# Designing a minibinder against L-rhamnose mutarotase

The target is L-rhamnose mutarotase from Alteromonadales.

Target sequence: MLKTHCLTLELNDDDELIALYEQYHQPGSVWPEVLVSIAGSGIEHMQIYRLGTLLVMVLQVNETFSFEAKALNDKNNPKVQEWERLMERFQKVASQDGETSKWQVMKPIFDLQNH

Starting binder sequence: SLTLAEELAKILEELENIENPTEREIALAMYKMIMTIRRHRNASPEEVERGRRVLQRGAERLSGHPLAKAAVESVLAQFERYFSR

Here is the predicted structure of the unmutated complex.
Amino acid sequence: MLKTHCLTLELNDDDELIALYEQYHQPGSVWPEVLVSIAGSGIEHMQIYRLGTLLVMVLQVNETFSFEAKALNDKNNPKVQEWERLMERFQKVASQDGETSKWQVMKPIFDLQNH
Amino acid sequence: SLTLAEELAKILEELENIENPTEREIALAMYKMIMTIRRHRNASPEEVERGRRVLQRGAERLSGHPLAKAAVESVLAQFERYFSR
């Protein structure tokens, strides 16, 4: 059974940068090394949606997934680190800078199947 | 309408035909194989066994390319986890 997580992130408010961000996520543009890393982490499905400058990522993960393991593996993967640095150009960074996660996990507040 | 084994074999053939494949070319082949496995989530046990053998033989044929061989062995490990659930 798959668990669902939703995460959010804000883009810089620049129409040209937003367009380029979306272009990087088109078929053929995402680096294969990043795709392999995602697929090997227990993520079965990943989708990203945009409304204005707000992004929402929807993950569906299997039992082998944990945020801690994904973060550790990403930290030790030079190609993922390079991709993340590239993505920082488009993303609104917290004013304090530093270790703040760019993607924030959203709190689930309602699930019809529980009622 | 290719079977799991036929799709995996096609991807492996493409990889094997690359002289001195780059890490990116290897990663692309890995991703294609992983997504093929997922598209065939409902494969019968017989189809799974045929797919397993294709990956095993593909890794053996790549003994001259250690990085490519290791990549196929990694895909095989993911294959086993995926179909043993």
């Amino acid at each position: 059974m798959l668990k669902t997580h939703c995460l959010t992130l804000e883009l810089n408010d620049d129409d040209e940068l937003i367009a380029l961000y979306e272009q990087y996520h088109q078929p053929g543009s995402v680096w294969p090394e990043v795709l392999v890393s995602i697929a090997g982490s227990g993520i079965e499905h990943m989708q990203i949606y945009r409304l204005g400058t707000l992004l929402v990522m929807v993950l569906q993960v299997n039992e082998t997934f944990s945020f801690e393991a994904k973060a550790l593996n990403d930290k030790n993967n030079p190609k993922v680190q390079e991709w993340e640095r590239l993505m920082e150009r488009f993303q609104k960074v917290a004013s304090q800078d530093g270790e703040t996660s760019k993607w924030q996990v959203m709190k689930p507040i309602f699930d019809l199947q529980n009622h | 309408s290719l079977t799991l084994a036929e799709e995996l074999a096609k991807i492996l053939e493409e990889l094997e035909n690359i002289e001195n494949p780059t890490e990116r070319e290897i990663a692309l082949a890995m991703y294609k194989m992983i997504m093929t496995i997922r598209r065939h989530r409902n494969a019968s046990p017989e189809e799974v066994e045929r797919g397993r053998r294709v990956l095993q033989r593909g890794a053996e044929r790549l003994s001259g390319h250690p990085l490519a061989k290791a990549a196929v062995e990694s895909v095989l490990a993911q294959f086993e986890r995926y179909f043993s659930r």

Every structure and effect described here comes from computer prediction, not measurement.

## Helix 2 at target Val36 and Ala39

Q: Binder Ile34, on helix 2, rests against target Ala39. Would Ile34→Val be expected to bind any differently from the starting design?

A: Yes, far more weakly in the prediction, so the starting sequence remains the working design. The mutant cannot be placed reliably on the target. Valine is only one carbon smaller, which suggests that this spot needs the full reach of isoleucine.

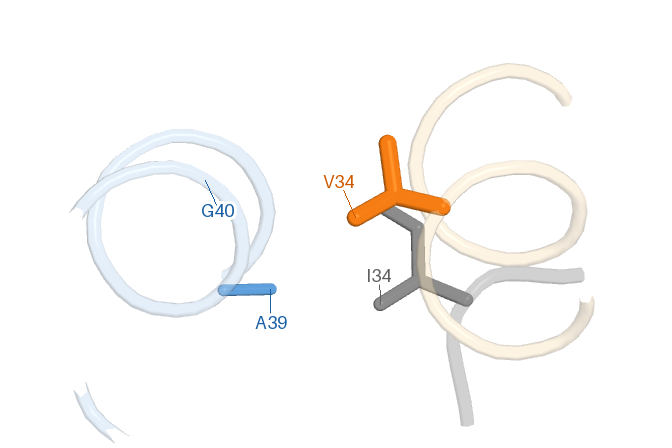
Ile34→Val near target Ala39 and Gly40, with the old side chain in gray, the new one in orange and target residues in blue. Here and below, any dashes link polar atoms that lie close in one sampled model; a bond that most other predictions lack is treated as absent in the text.

Q: Binder Met30, one turn earlier, packs against target Val36. Does Met30→Gln improve predicted binding?

A: No, it is a large regression, and the binder's position becomes uncertain. Glutamine is similar in length to methionine, but its polar amide is probably a poor partner for valine's methyl groups.

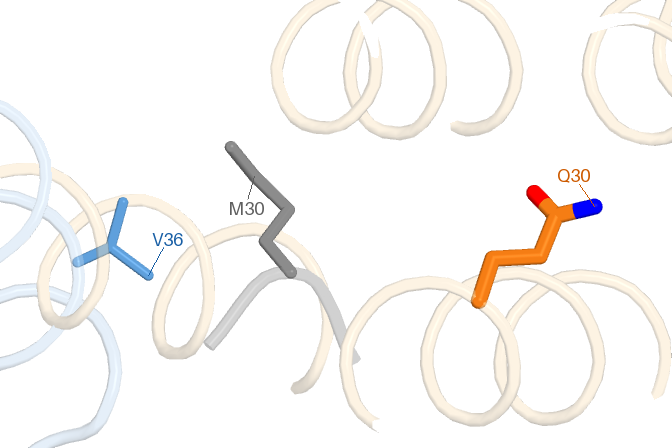
Met30→Gln beside target Val36, with the mutant overlaid on the earlier design's pose.

## Around target Gly40 and Glu44

Q: Binder Gln78, on helix 4, only grazes target Ala39 and Gly40. What is the call on Gln78→Leu: keep, cut or indifferent?

A: Indifferent; predicted binding is about flat, and Gln78 stays. Leucine brushes the same two residues, apparently too lightly to gain from being hydrophobic.

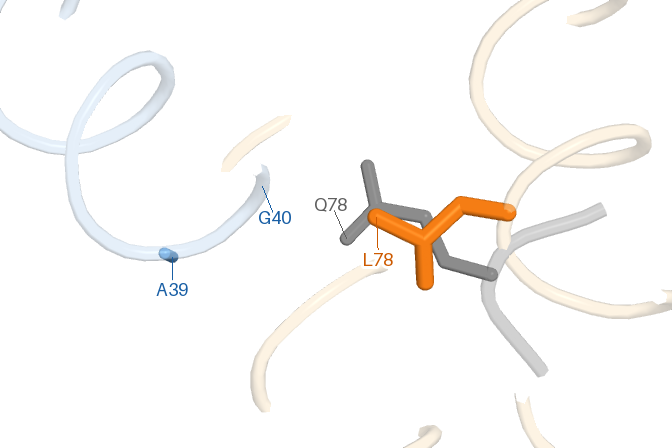
Gln78→Leu near target Ala39 and Gly40.

Q: Binder Arg38, on helix 2, hydrogen-bonds to the backbone of target Ala39, Ile43 and Glu44. It also leans on Ala39 and forms a salt bridge with Glu44. Would Arg38→Ile change predicted binding?

A: Yes, it becomes much weaker, and the edit is dropped. No dependable bound arrangement emerges. An isoleucine side chain has neither charge nor hydrogen-bond donors, so the edit likely removes a polar anchor.

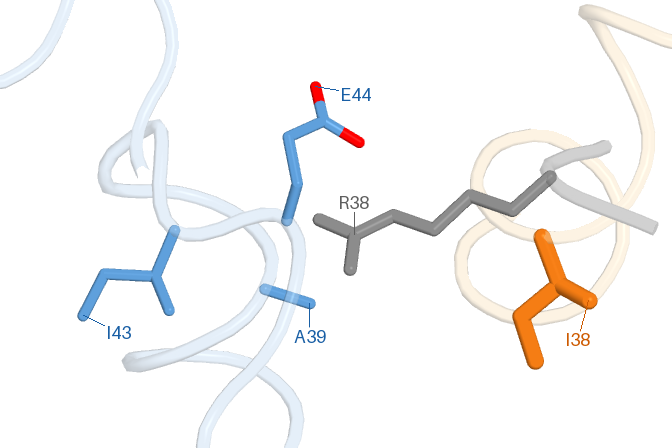
Arg38→Ile overlaid on the earlier design's pose, with target Ala39, Ile43 and Glu44.

Q: Binder Arg85, in the loop at the chain's end, also makes a salt bridge with target Glu44. Is Arg85→Ala an improvement?

A: No; predicted binding is neither better nor worse, and the edit is not adopted. Alanine makes no lasting contact with the target. The lost bridge seems to be worth little, perhaps because chain ends tend to be mobile and exposed to water.

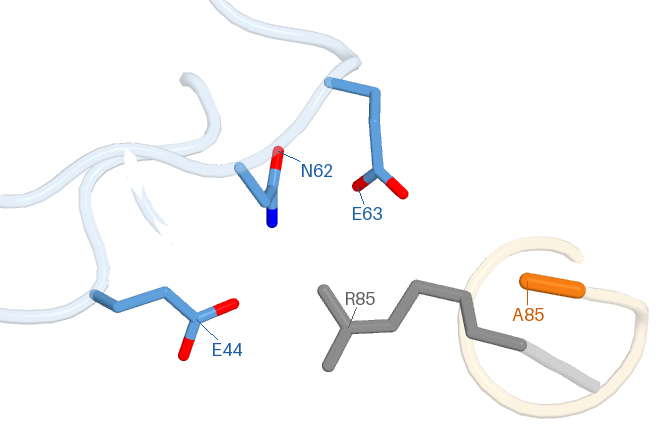
Arg85→Ala with target Glu44, Asn62 and Glu63.

Q: Arg85→His replaces the same bridge to target Glu44 with an imidazole ring. Keep, cut or indifferent?

A: Indifferent; computed binding hardly moves, so Arg85 stays. Histidine finds no consistent partner on the target either. A salt bridge that appears in a structure can evidently be dispensable.

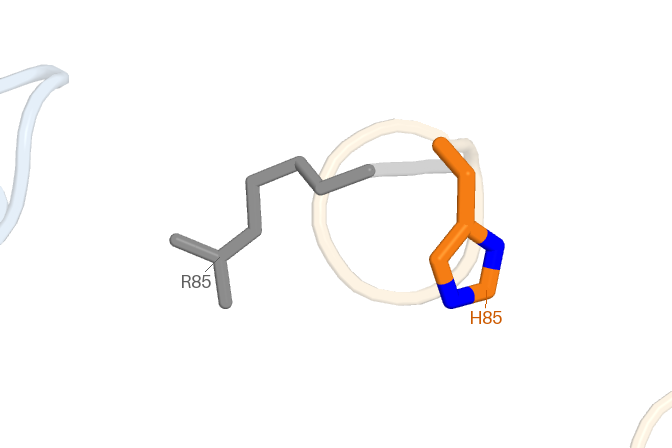
Arg85→His with the old binder overlaid on the new pose and no target residue close enough to draw.

## Helix 2 at target Glu33

Q: Binder Arg24 lies against target Trp31, Pro32 and Glu33. It pairs with the charge of Glu33 but also sits near the target's positive Lys79. Would Arg24→Asn bind any differently?

A: Yes, it is predicted to bind more weakly, and Arg24 stays. The mutant's placement is unreliable. The short, neutral asparagine would remove any repulsion from Lys79, but losing the packing and salt bridge probably costs more.

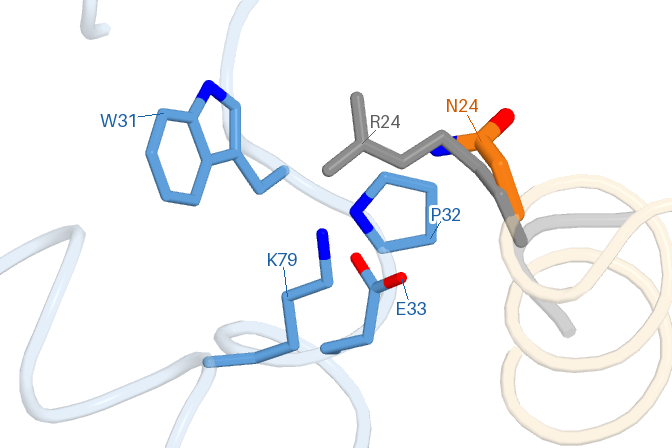
Arg24→Asn with target Trp31, Pro32, Glu33 and Lys79.

## Side chains near target Ala39

Q: Binder Gln78 skims target Ala39 and Gly40. Does Gln78→His improve binding?

A: No; modelled binding is essentially level, and the working design is unchanged. Histidine makes the same faint contacts. Binder Arg38 stops packing against target Ala39, with no evident net cost.

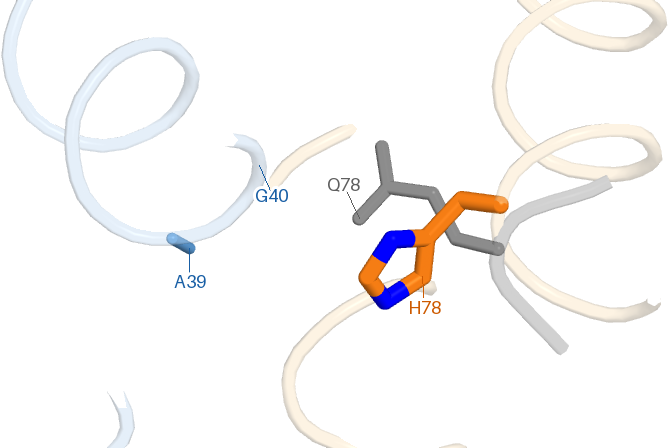
Gln78→His near target Ala39 and Gly40.

Q: Arg38→Gln puts a neutral, polar side chain where the binder bonds to the target backbone and pairs with Glu44. Keep, cut or indifferent?

A: Cut; predicted binding worsens, though less severely than with isoleucine. The bound position is again uncertain. Glutamine can donate hydrogen bonds, but the site appears to need arginine's length and positive charge as well.

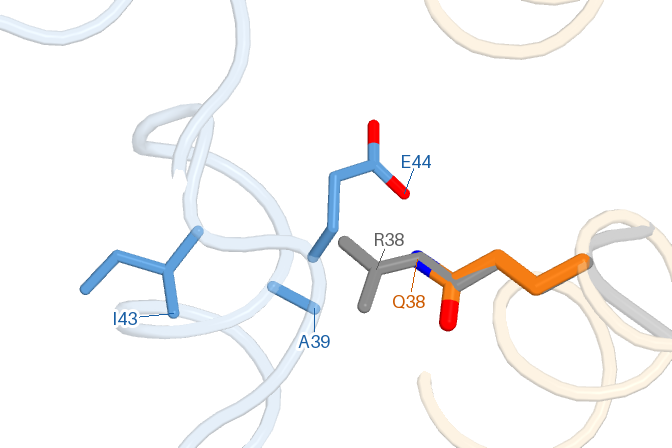
Arg38→Gln overlaid on the earlier design's pose, with target Ala39, Ile43 and Glu44.

## Helix 2 at target Pro32

Q: Binder Leu28 sits against target Pro32. Would Leu28→Trp bind any differently from the working design?

A: Yes, it is predicted to bind more strongly, and Trp28 joins the working design. Tryptophan keeps the contact with Pro32 and also reaches target Leu35. Its broad ring likely covers more of this nonpolar patch than leucine can.

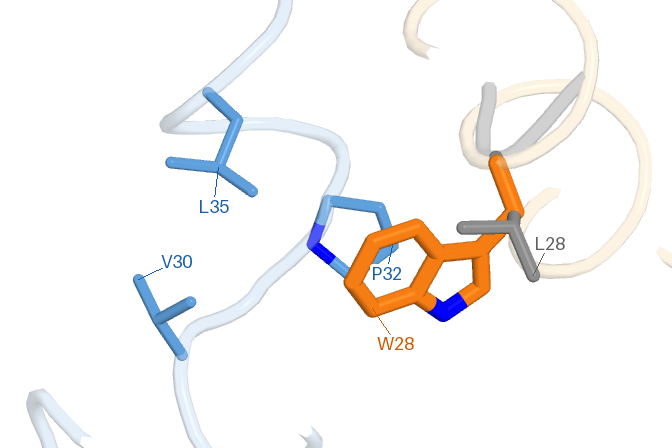
Leu28→Trp with target Val30, Pro32 and Leu35.

## The helix 4 edge

Q: With Trp28 in place, binder Gln78 still makes only glancing contact with target Ala39 and Gly40. Is Gln78→Asn an improvement?

A: Yes, a large improvement in predicted binding. The working design now carries Leu28→Trp + Gln78→Asn. Asparagine has no steady contact with the target, so its contacts do not explain the gain. The shorter side chain may let the binder settle more comfortably, but that is conjecture. Leucine and histidine are tested here only without Trp28, which limits the comparison.

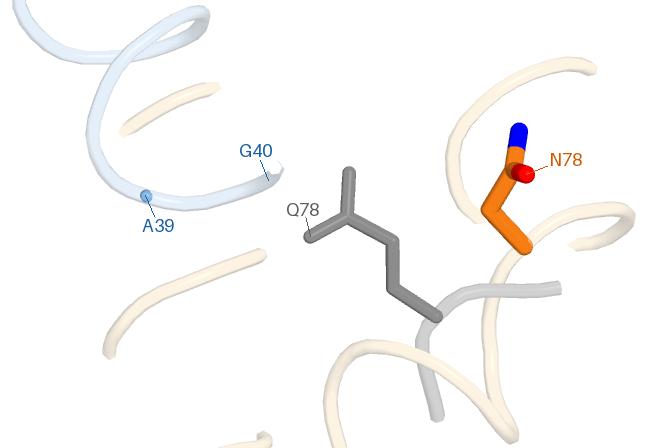
Gln78→Asn near target Ala39 and Gly40.

Q: Binder Tyr82, a turn further along helix 4, lightly brushes target Ala39 and Gly40. What is the call on Tyr82→Arg: keep, cut or indifferent?

A: Cut; predicted binding falls sharply. Arg82 forms a salt bridge with target Glu44, while the working design's bridge from binder Arg41 to that residue disappears. Binder Tyr31 and Ile34 both pick up contact with target Ala39. The new arginine may compete for an already occupied charge and shift the binder, and the loss of the aromatic ring may matter too.

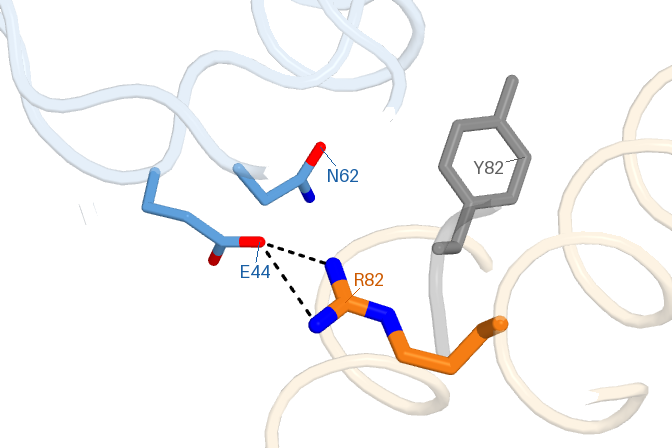
Tyr82→Arg with target Glu44 and Asn62, the old binder overlaid on the new pose.

## Helix 2 from target Glu44 to Val36

Q: In the working design, binder Arg38 hydrogen-bonds to the backbone of target Ile43 and Glu44, and meets Glu44 through both packing and a salt bridge. Would Arg38→Ile make a difference in this setting?

A: Yes, modelled binding is far weaker, and Arg38 stays. Isoleucine still touches Glu44, and binder Tyr31 and Ile34 gain contact with target Ala39, but the hydrogen bonds and salt bridge from position 38 are gone. Extra packing apparently cannot replace them.

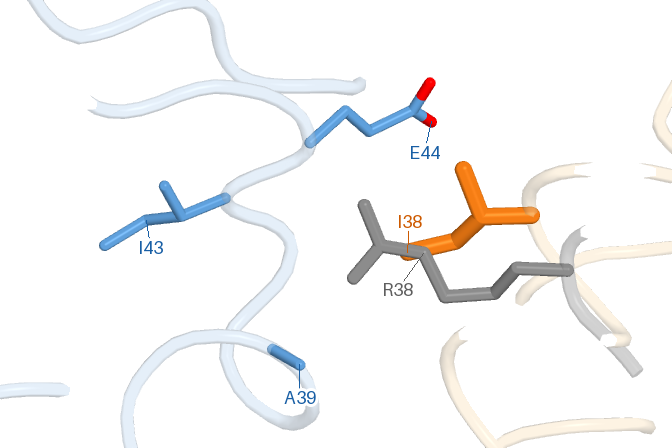
Arg38→Ile with target Ala39, Ile43 and Glu44.

Q: Binder Met30 still rests on target Val36. Does Met30→Gln improve binding with Trp28 and Asn78 present?

A: No, the prediction is a steep regression, and Met30 stays. Glutamine does reach Val36. Binder Tyr31 and Arg38 gain contact with target Ala39, while binder Arg41 loses its bridge to target Glu44. The loss in both settings suggests that reach is not enough: an amide pressed against valine gives up water and gets no hydrogen bond from that side chain in return.

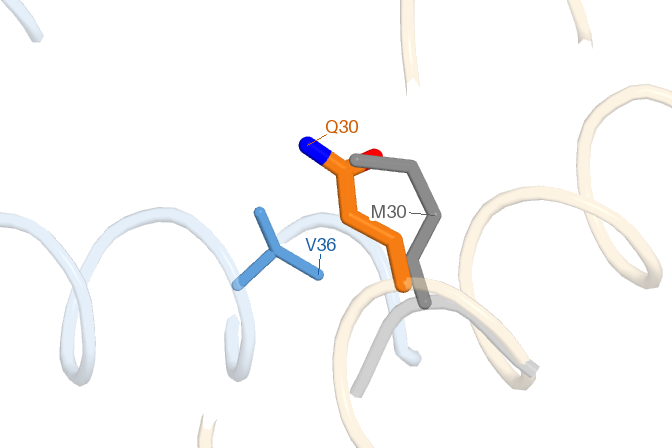
Met30→Gln beside target Val36.

Q: Binder Ile34 now packs against target Val36, and Ile34→Leu keeps its size while moving its branch point. Keep, cut or indifferent?

A: Cut; computed binding is much worse. Leucine touches both Val36 and Ala39 on the target, and binder Tyr31 also reaches Ala39, so the contacts alone do not account for the loss. Taken with the valine mutant, this suggests that the site needs isoleucine's particular shape as well as its size.

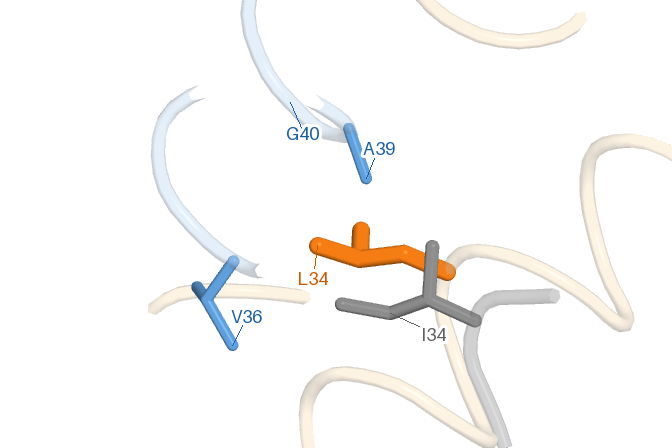
Ile34→Leu with target Val36, Ala39 and Gly40.

## Helix 4 beside target Gly40

Q: Binder Arg81 just reaches target Gly40. Would Arg81→Phe bind any differently from the working design?

A: Yes, it is expected to bind far more weakly, and Arg81 stays. Phenylalanine lies against target Thr64 instead. That contact gives no clear reason for the drop, though the ring may favor a poorer orientation, or the lost charge may matter.

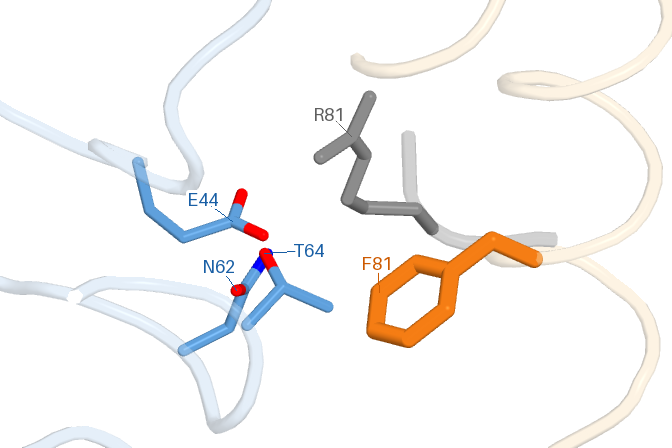
Arg81→Phe with target Glu44, Asn62 and Thr64, the old binder overlaid on the new pose.

## The whole interface

The best design is Leu28→Trp + Gln78→Asn. It is predicted to bind far better than the starting design, and its interface is modelled with confidence.

Final binder sequence: SLTLAEELAKILEELENIENPTEREIAWAMYKMIMTIRRHRNASPEEVERGRRVLQRGAERLSGHPLAKAAVESVLANFERYFSR

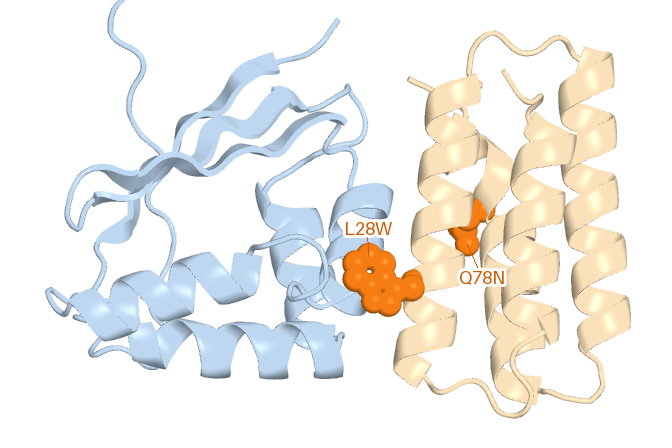
The final complex, with the target in pale blue, the binder in pale orange and the side chains from Leu28→Trp + Gln78→Asn as orange spheres.

The predictions favor a binder that lays the nonpolar face of helix 2 along target Pro32, Leu35 and Val36. They prefer a broad aromatic ring at binder position 28, nonpolar methionine over glutamine at 30, and isoleucine over its close relatives at 34. Binder Ala27, against target Pro32 and Glu33, and binder Tyr31, against target Leu35 and Val36, complete this face, though neither is tested. Binder Arg24 is preferred to asparagine in the starting design, although in the final one it packs only against target Pro32.

At the other end of the helix, the predictions favor a long, positive hydrogen-bond donor: binder Arg38 engages the backbone of target Ile43 and Glu44 along with the charge of Glu44. Binder Arg41 adds a salt bridge from a loop, while position 85 tolerates both replacements tried. On helix 4, the short Asn78 is favored even without a steady contact.

The edits to avoid, by these predictions, are removing the arginine at 38, putting an amide at 30, reshaping Ile34, and introducing phenylalanine at 81 or arginine at 82. Several of those mutants gain contacts while losing predicted binding, so an added contact is not by itself a reason to keep an edit.